Nanobody mutations at the sheet face of a bacterial HPr domain

The nanobody covers a face of β-sheet on its target, a bacterial HPr domain-containing protein, and reaches around the N-terminal strand to a neighbouring helix. All the structures and binding outcomes here come from computation, and none has been measured.

Target sequence: MVSKKVKIINPSGLHLRTATVLSNSVLKYDAKLQFAYEKNNFKGVVNLKSILNIVAAGVIQGQEIVITSEGPEEREALAAAVAAIENGLGEMDKNKNL

Starting nanobody: EVQLVESGGGLVQPGGSLTLSCAASGFTSPPIFMAWYRQAPGKKRELVAGILLFGIAHYMDSVKGRFTISRDNAKNSVYLQMNSLRAEDTAVYYCATDERTDGVFDVKSPKPDLWGQGTLVTVSS

A model of the two together, with the target as the first chain:
């Protein structure tokens, strides 16, 4: 089991479209992926392969999450999820640079 | 200046319960990983349970379902609730942390760089 802390940088946070991008980035990997978060004294754990569970967490821009990955492809899956988040989940950079 | 201080060890009968506490001081932000290790006489120190920032926990198989690790990030504290204690749980219990705040972390094979002095748990009739 491997983990990494990441910050959500895209304006919409983990909303339906961006949650779909995140889920699709890891769906093909043979690994169980979750993220943990804390909001207003509530702690939650979310399956990254479930778009609806991601959206239900209500994660916003600037919030930190901890992603865990466990399985035969745990490192590749974690790297893919982190890369998708750090690239803005299809929502950033074009407007920021211009 | 960075310190881990364990408390709550003692003598308990088989089937009993005990809560260990570990207070961390001198940290500027909560560590990503905090853990309990134990060392029985003549044995190597072994990971008992670990907990990530925001609550994902991992347990060794022999304690799963009996022990619960938790943390309070506001106090930089970690706790181990031990239920259904057995003679084989007798050991010195150490609080440990890994000071890394980013990067990829292996939860099952951590390499803690900071240790407490330990608290003794004895399970005996």
């Amino acid at each position: 089991m491997v983990s990494k802390k990441v910050k959500i940088i895209n304006p919409s946070g983990l909303h339906l479209r961006t949650a779909t991008v995140l889920s699709n980035s890891v769906l093909k990997y043979d690994a169980k992926l979750q993220f943990a978060y804390e909001k207003n004294n509530f702690k939650g754990v979310v399956n990254l392969k479930s778009i609806l569970n991601i959206v239900a967490a209500g994660v916003i821009q600037g919030q930190e999450i901890v992603i865990t990955s466990e399985g035969p492809e745990e490192r590749e899956a974690l790297a893919a999820a982190v890369a998708a988040i750090e690239n803005g989940l299809g929502e950033m950079d074009k407007n920021k640079n211009l | 200046e960075v310190q881990l201080v364990e408390s709550g060890g003692g003598l308990v009968q088989p089937g009993g319960s005990l809560t260990l506490s570990c207070a961390a001081s001198g940290f500027t932000s909560p560590p990503i990983f905090m853990a309990w290790y134990r060392q029985a006489p003549g044995k190597k120190r072994e990971l008992v349970a670990g907990i990530l920032l925001f609550g994902i926990a991992h347990y060794m198989d022999s304690v799963k379902g009996r022990f619960t690790i938790s943390r309070d990030n506001a106090k930089n504290s970690v706790y181990l609730q031990m239920n259904s204690l057995r003679a084989e749980d007798t050991a010195v219990y150490y609080c440990a942390t890994d000071e890394r705040t980013d990067g990829v972390f292996d939860v099952k094979s951590p390499k803690p760089d900071l240790w407490g002095q330990g608290t003794l748990v004895t399970v005996s009739s």

Residues are numbered sequentially along each chain, not by an antibody scheme. In the starting complex, CDR2 residues Leu52, Phe54 and Ile56 lie on the sheet around target Ala36 and Val66. CDR3 runs alongside target Met1 to Lys5, sets its Val104 against target Val2 and Leu78, and forms salt bridges to target Glu70 and Arg75. Each mutant is made from and compared with the template, meaning the best design up to that point.

1. Introduced into the binder, L53E gives a lower predicted affinity. Leu53 in CDR2 only grazes target Lys5 and Val66, and the glutamate mutant cannot be placed reliably on the target. Although a lysine is nearby, the cost of putting a carboxylate beside the valine probably outweighs any attraction.

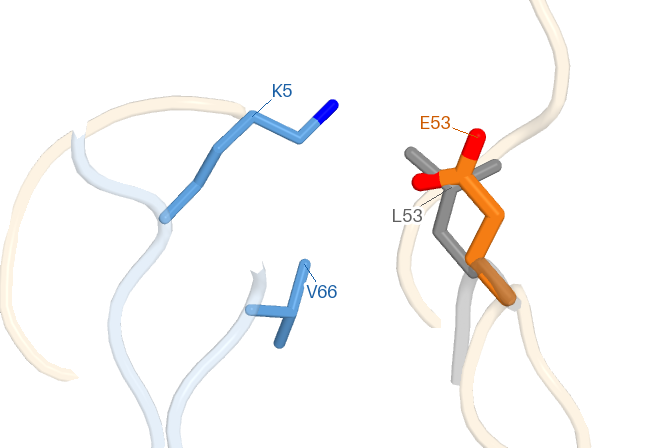
L53E is shown with target Lys5 and Val66, the old side chain in gray, the new one in orange and the target residues in blue. Throughout, dashed lines are the polar contacts of just the one model drawn; some don't hold up in repeat predictions, and the text doesn't count them.

2. Under F105E, modelled binding to the target is worse. Phe105 in CDR3 makes a main-chain hydrogen bond to the backbone of target Ser3, whereas the mutant has no dependable pose. Glutamate has the same backbone groups, so its charge or its weaker preference for an extended conformation may be responsible.

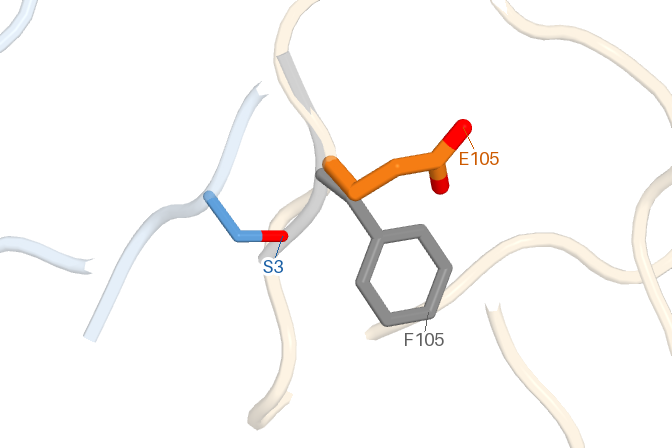
F105E is shown beside target Ser3.

3. With F54V, predicted binding goes down sharply. The CDR2 ring spans adjacent target strands, touching Ala36, Tyr37 and Glu38 on one and Ile65 and Val66 on the other. With valine the binding mode becomes uncertain, presumably because so short a side chain cannot cover that patch.

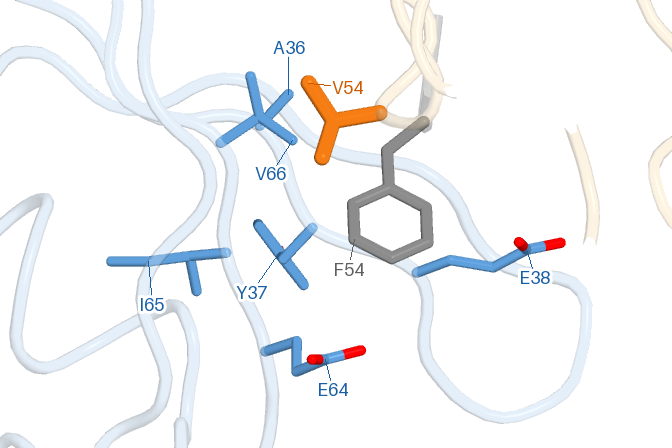
F54V is laid onto the earlier design's pose, among target Ala36, Tyr37, Glu38, Glu64, Ile65 and Val66.

4. Grafting F105L onto the template improves its predicted grip on the target. Leucine keeps the backbone hydrogen bond to target Ser3, so the contacts do not explain the gain. Taken with the glutamate result, this suggests that the position suits a nonpolar side chain but needs no ring. F105L is carried forward.

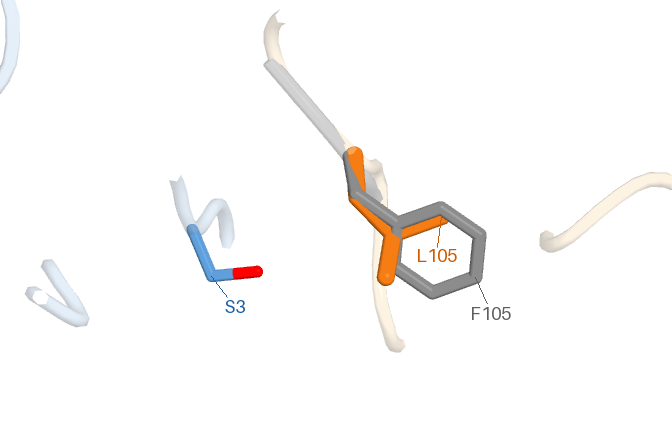
F105L is shown beside target Ser3.

5. V107S gives a computed affinity that is severely compromised. Val107 in CDR3 both pairs with the backbone of target Met1 and packs against that residue, while the serine mutant finds no convincing pose. A small polar side chain probably gives up the packing that steadies this end of the loop.

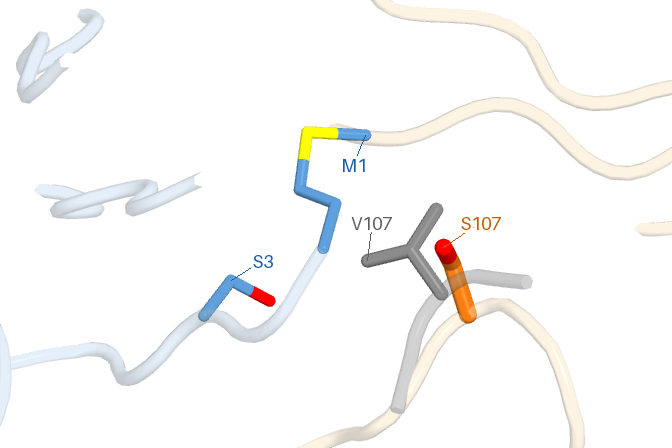
V107S is shown with target Met1 and Ser3.

6. Under H58L, predicted binding is essentially unaffected. Neither histidine nor leucine at this CDR2 position makes a persistent contact with the target, which fits the neutral result. The template keeps His58.

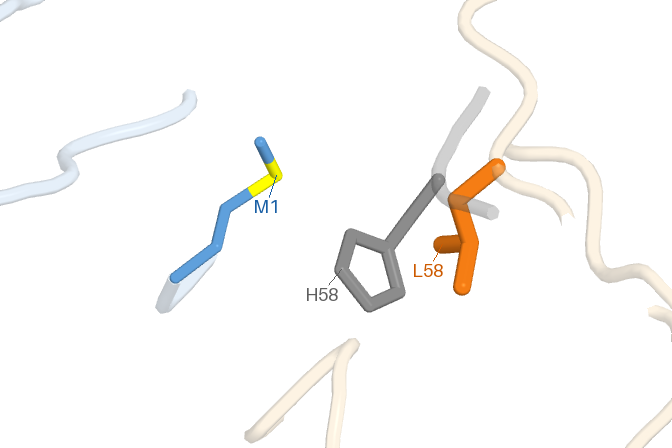
H58L is shown with target Met1.

7. With I32F, modelled binding goes up substantially. Ile32 in CDR1 rests against target Lys5 alone, whereas phenylalanine also reaches Ser3, Lys4 and Val66. The broad ring appears to fill space between the N-terminal strand and the patch under CDR2. The template becomes I32F/F105L.

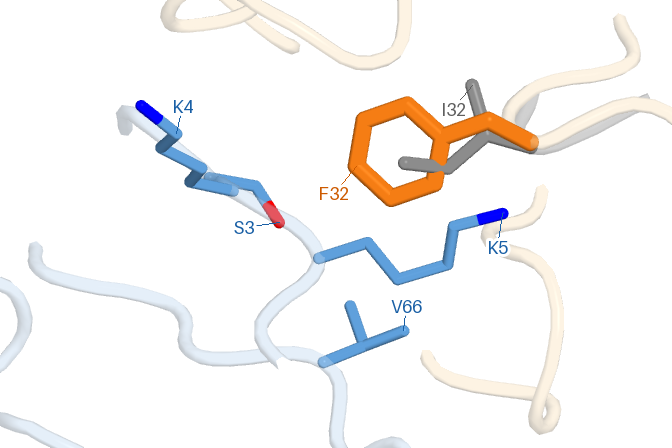
I32F is shown with target Ser3, Lys4, Lys5 and Val66.

8. Grafting E99R onto the template leaves its predicted grip about the same. This CDR3 residue has no lasting target contact as either glutamate or arginine, which is probably why even a charge reversal is tolerated. Glu99 stays.

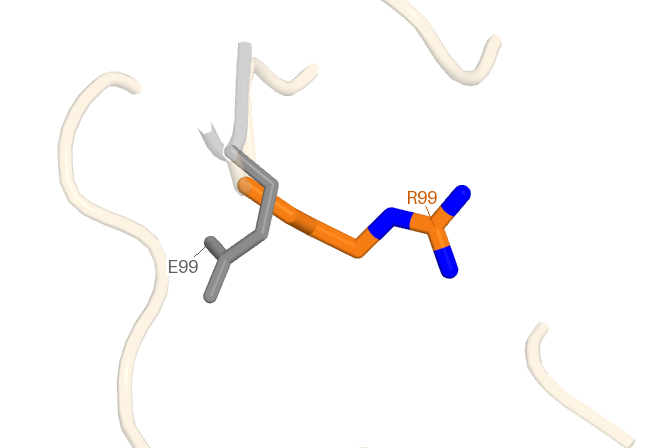
E99R is shown with no target residue near enough to draw.

9. Introduced into the binder, D106Q gives a much weaker predicted affinity. Asp106 in CDR3 forms a salt bridge with Arg75 on the target helix, and the mutant's placement is unreliable. Glutamine can form hydrogen bonds but is neutral, so the lost charge pairing is a likely cause.

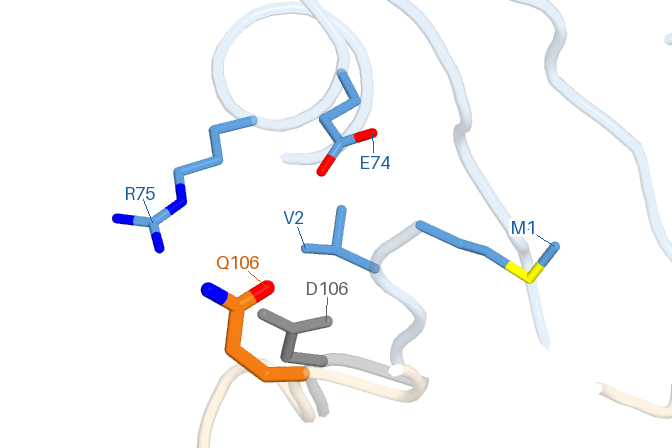
D106Q is shown with target Met1, Val2, Glu74 and Arg75.

10. Under V107I, computed binding is worse. Isoleucine retains both the backbone hydrogen bond and the packing with target Met1. Elsewhere, binder Leu105 gains a backbone hydrogen bond to target Ser3, while binder Leu52 loses its packing against that serine. These shifts offer no clear explanation, but since serine also fares poorly at 107, the site seems to prefer a nonpolar group of valine's size.

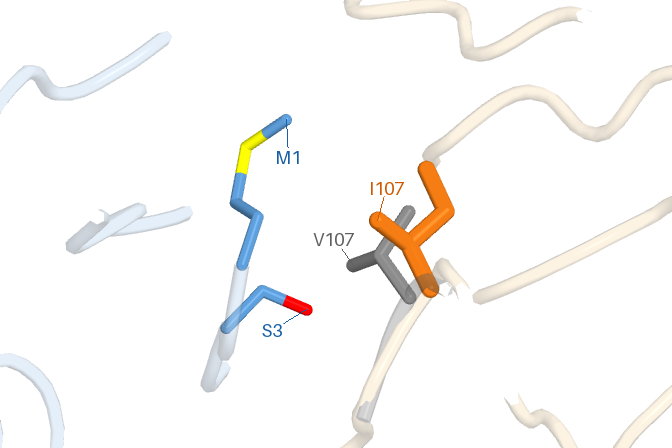
V107I is shown with target Met1 and Ser3.

11. With G103Y, predicted binding goes up. Like the glycine it replaces, this CDR3 tyrosine only brushes target Ser3 and Lys4, but the neighbouring binder Asp102 gains a salt bridge to target Lys4. The benefit may be indirect, with a less flexible loop presenting the aspartate more favourably. The template becomes I32F/G103Y/F105L.

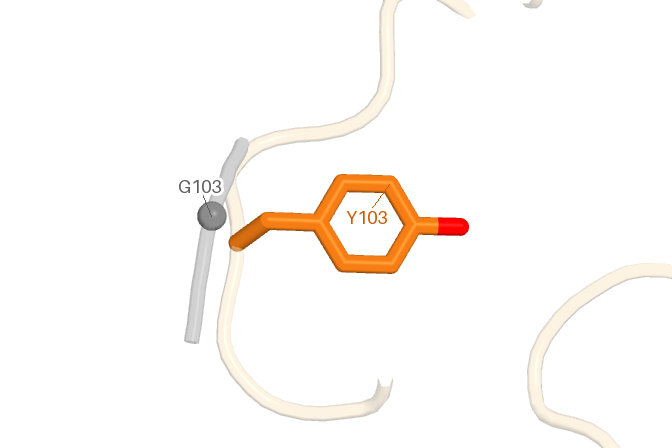
G103Y is shown with no target residue near enough to draw.

12. Grafting L52F onto the template greatly loosens its modelled grip. Leu52 in CDR2 sits against target Ser3 and Val66, and with phenylalanine no well-defined complex emerges. Binder Phe32 already touches those same residues, so another ring may crowd the site.

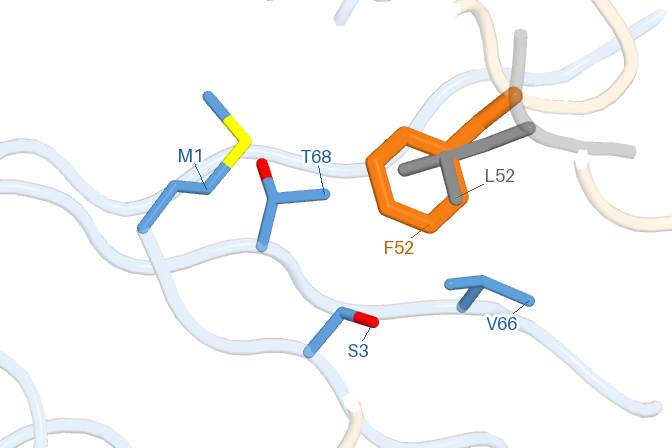
L52F is shown with target Met1, Ser3, Val66 and Thr68.

13. F32V gives a predicted affinity far below the template's. Valine in CDR1 still contacts target Lys5 and Val66 but no longer packs against Ser3 or Lys4. Binder Thr101 gains packing with target Lys5, and binder Ile56 loses it with target Val45. Like isoleucine, valine seems unable to match the ring's coverage of the strand.

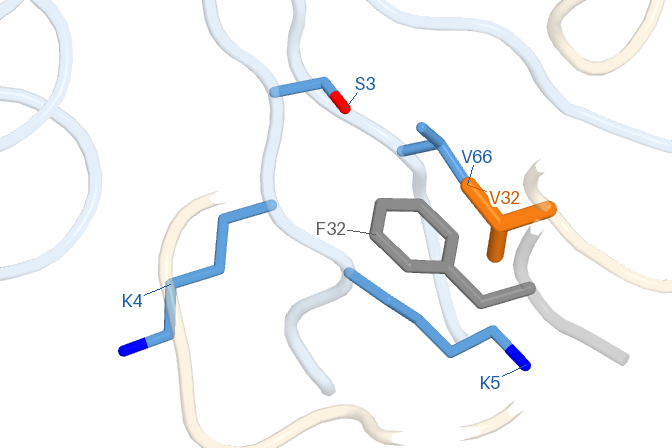
F32V is shown with target Ser3, Lys4, Lys5 and Val66.

14. Under I56T, expected binding is little changed. Ile56 in CDR2 lies against target Ala36, Val45 and Thr68, whereas threonine only skims Ala36 and Thr68. Binder Leu52 also loses its packing with target Ser3. These contacts apparently contribute little, but with no gain the template keeps Ile56.

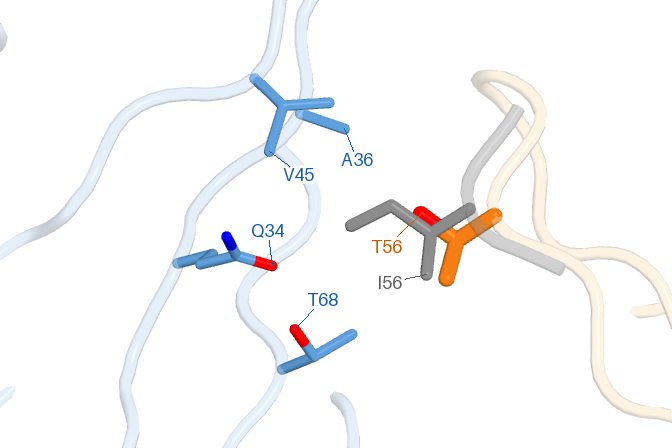
I56T is shown with target Gln34, Ala36, Val45 and Thr68.

15. With T101S, computed binding goes down. Thr101 in CDR3 makes a backbone hydrogen bond to target Lys5 in the starting complex, but in this template it touches that lysine only lightly, as does serine. The contacts leave the loss unexplained, though threonine's branching may help shape the loop.

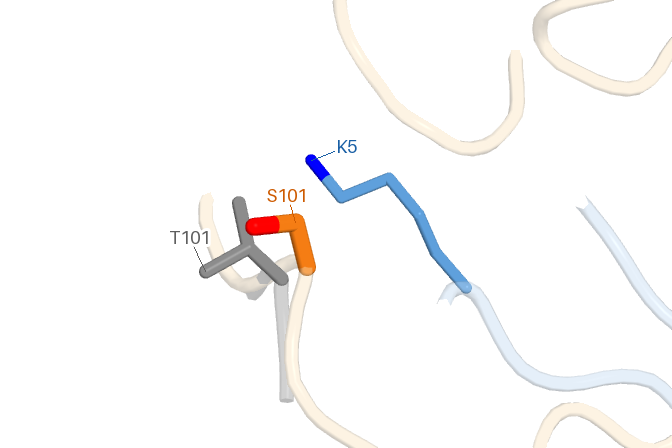
T101S is shown beside target Lys5.

16. Grafting F54V onto the current template greatly weakens its predicted grip, as it did in the starting design. Phe54 still covers target Ala36 to Glu38, Ile65 and Val66, and the valine mutant again lacks a trustworthy pose. The gains in CDR1 and CDR3 do not appear to make this ring dispensable.

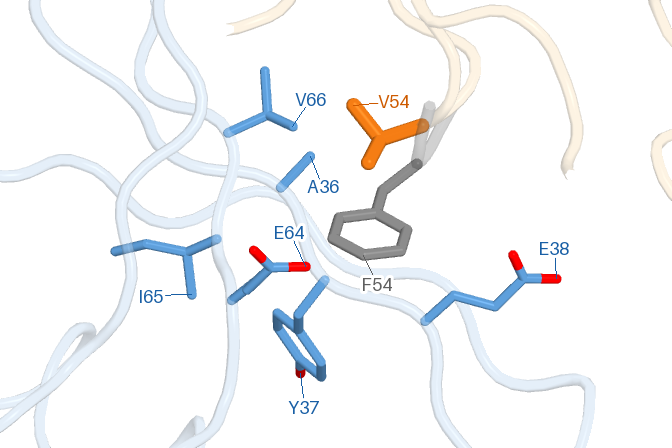
F54V is shown with target Ala36, Tyr37, Glu38, Glu64, Ile65 and Val66.

The best design overall is I32F/G103Y/F105L. It is predicted to bind far better than the starting nanobody, and its interface is modelled with confidence.

Final nanobody: EVQLVESGGGLVQPGGSLTLSCAASGFTSPPFFMAWYRQAPGKKRELVAGILLFGIAHYMDSVKGRFTISRDNAKNSVYLQMNSLRAEDTAVYYCATDERTDYVLDVKSPKPDLWGQGTLVTVSS

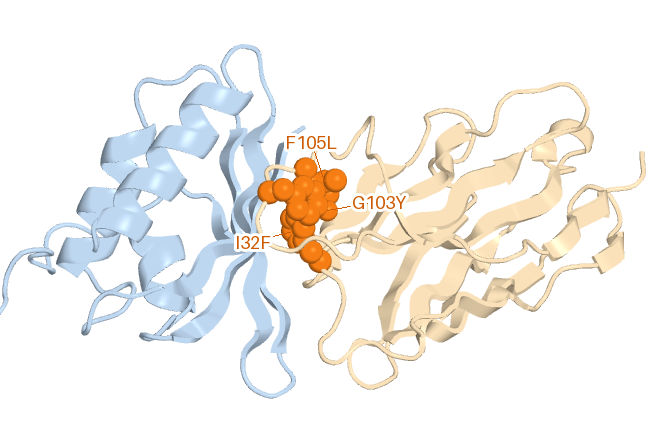
The final complex is shown with the target in pale blue, the binder in pale orange and the side chains that differ from the start as orange spheres.

On the target's sheet, the predictions favour closely fitted nonpolar side chains around Val66. The binder does best with aromatic rings at 32 and 54 and leucines at 52 and 53. Valine in place of either ring, phenylalanine at 52 and glutamate at 53 are all disfavoured.

Along the target's N-terminal strand, they favour a CDR3 that pairs backbone to backbone, with leucine at 105 and valine at 107. Tyrosine at 103 and threonine at 101 are preferred despite little direct contact. So is aspartate at 106, although its bridge to target Arg75 is not among the final model's contacts, where binder Asp102 and Lys108 pair with target Lys4 and Glu70. The substitutions to avoid in this loop are serine at 101, glutamate at 105, glutamine at 106, and serine or isoleucine at 107. Binder positions 56, 58 and 99 each tolerate the one mutation tried, making them the likeliest places to vary without losing predicted affinity.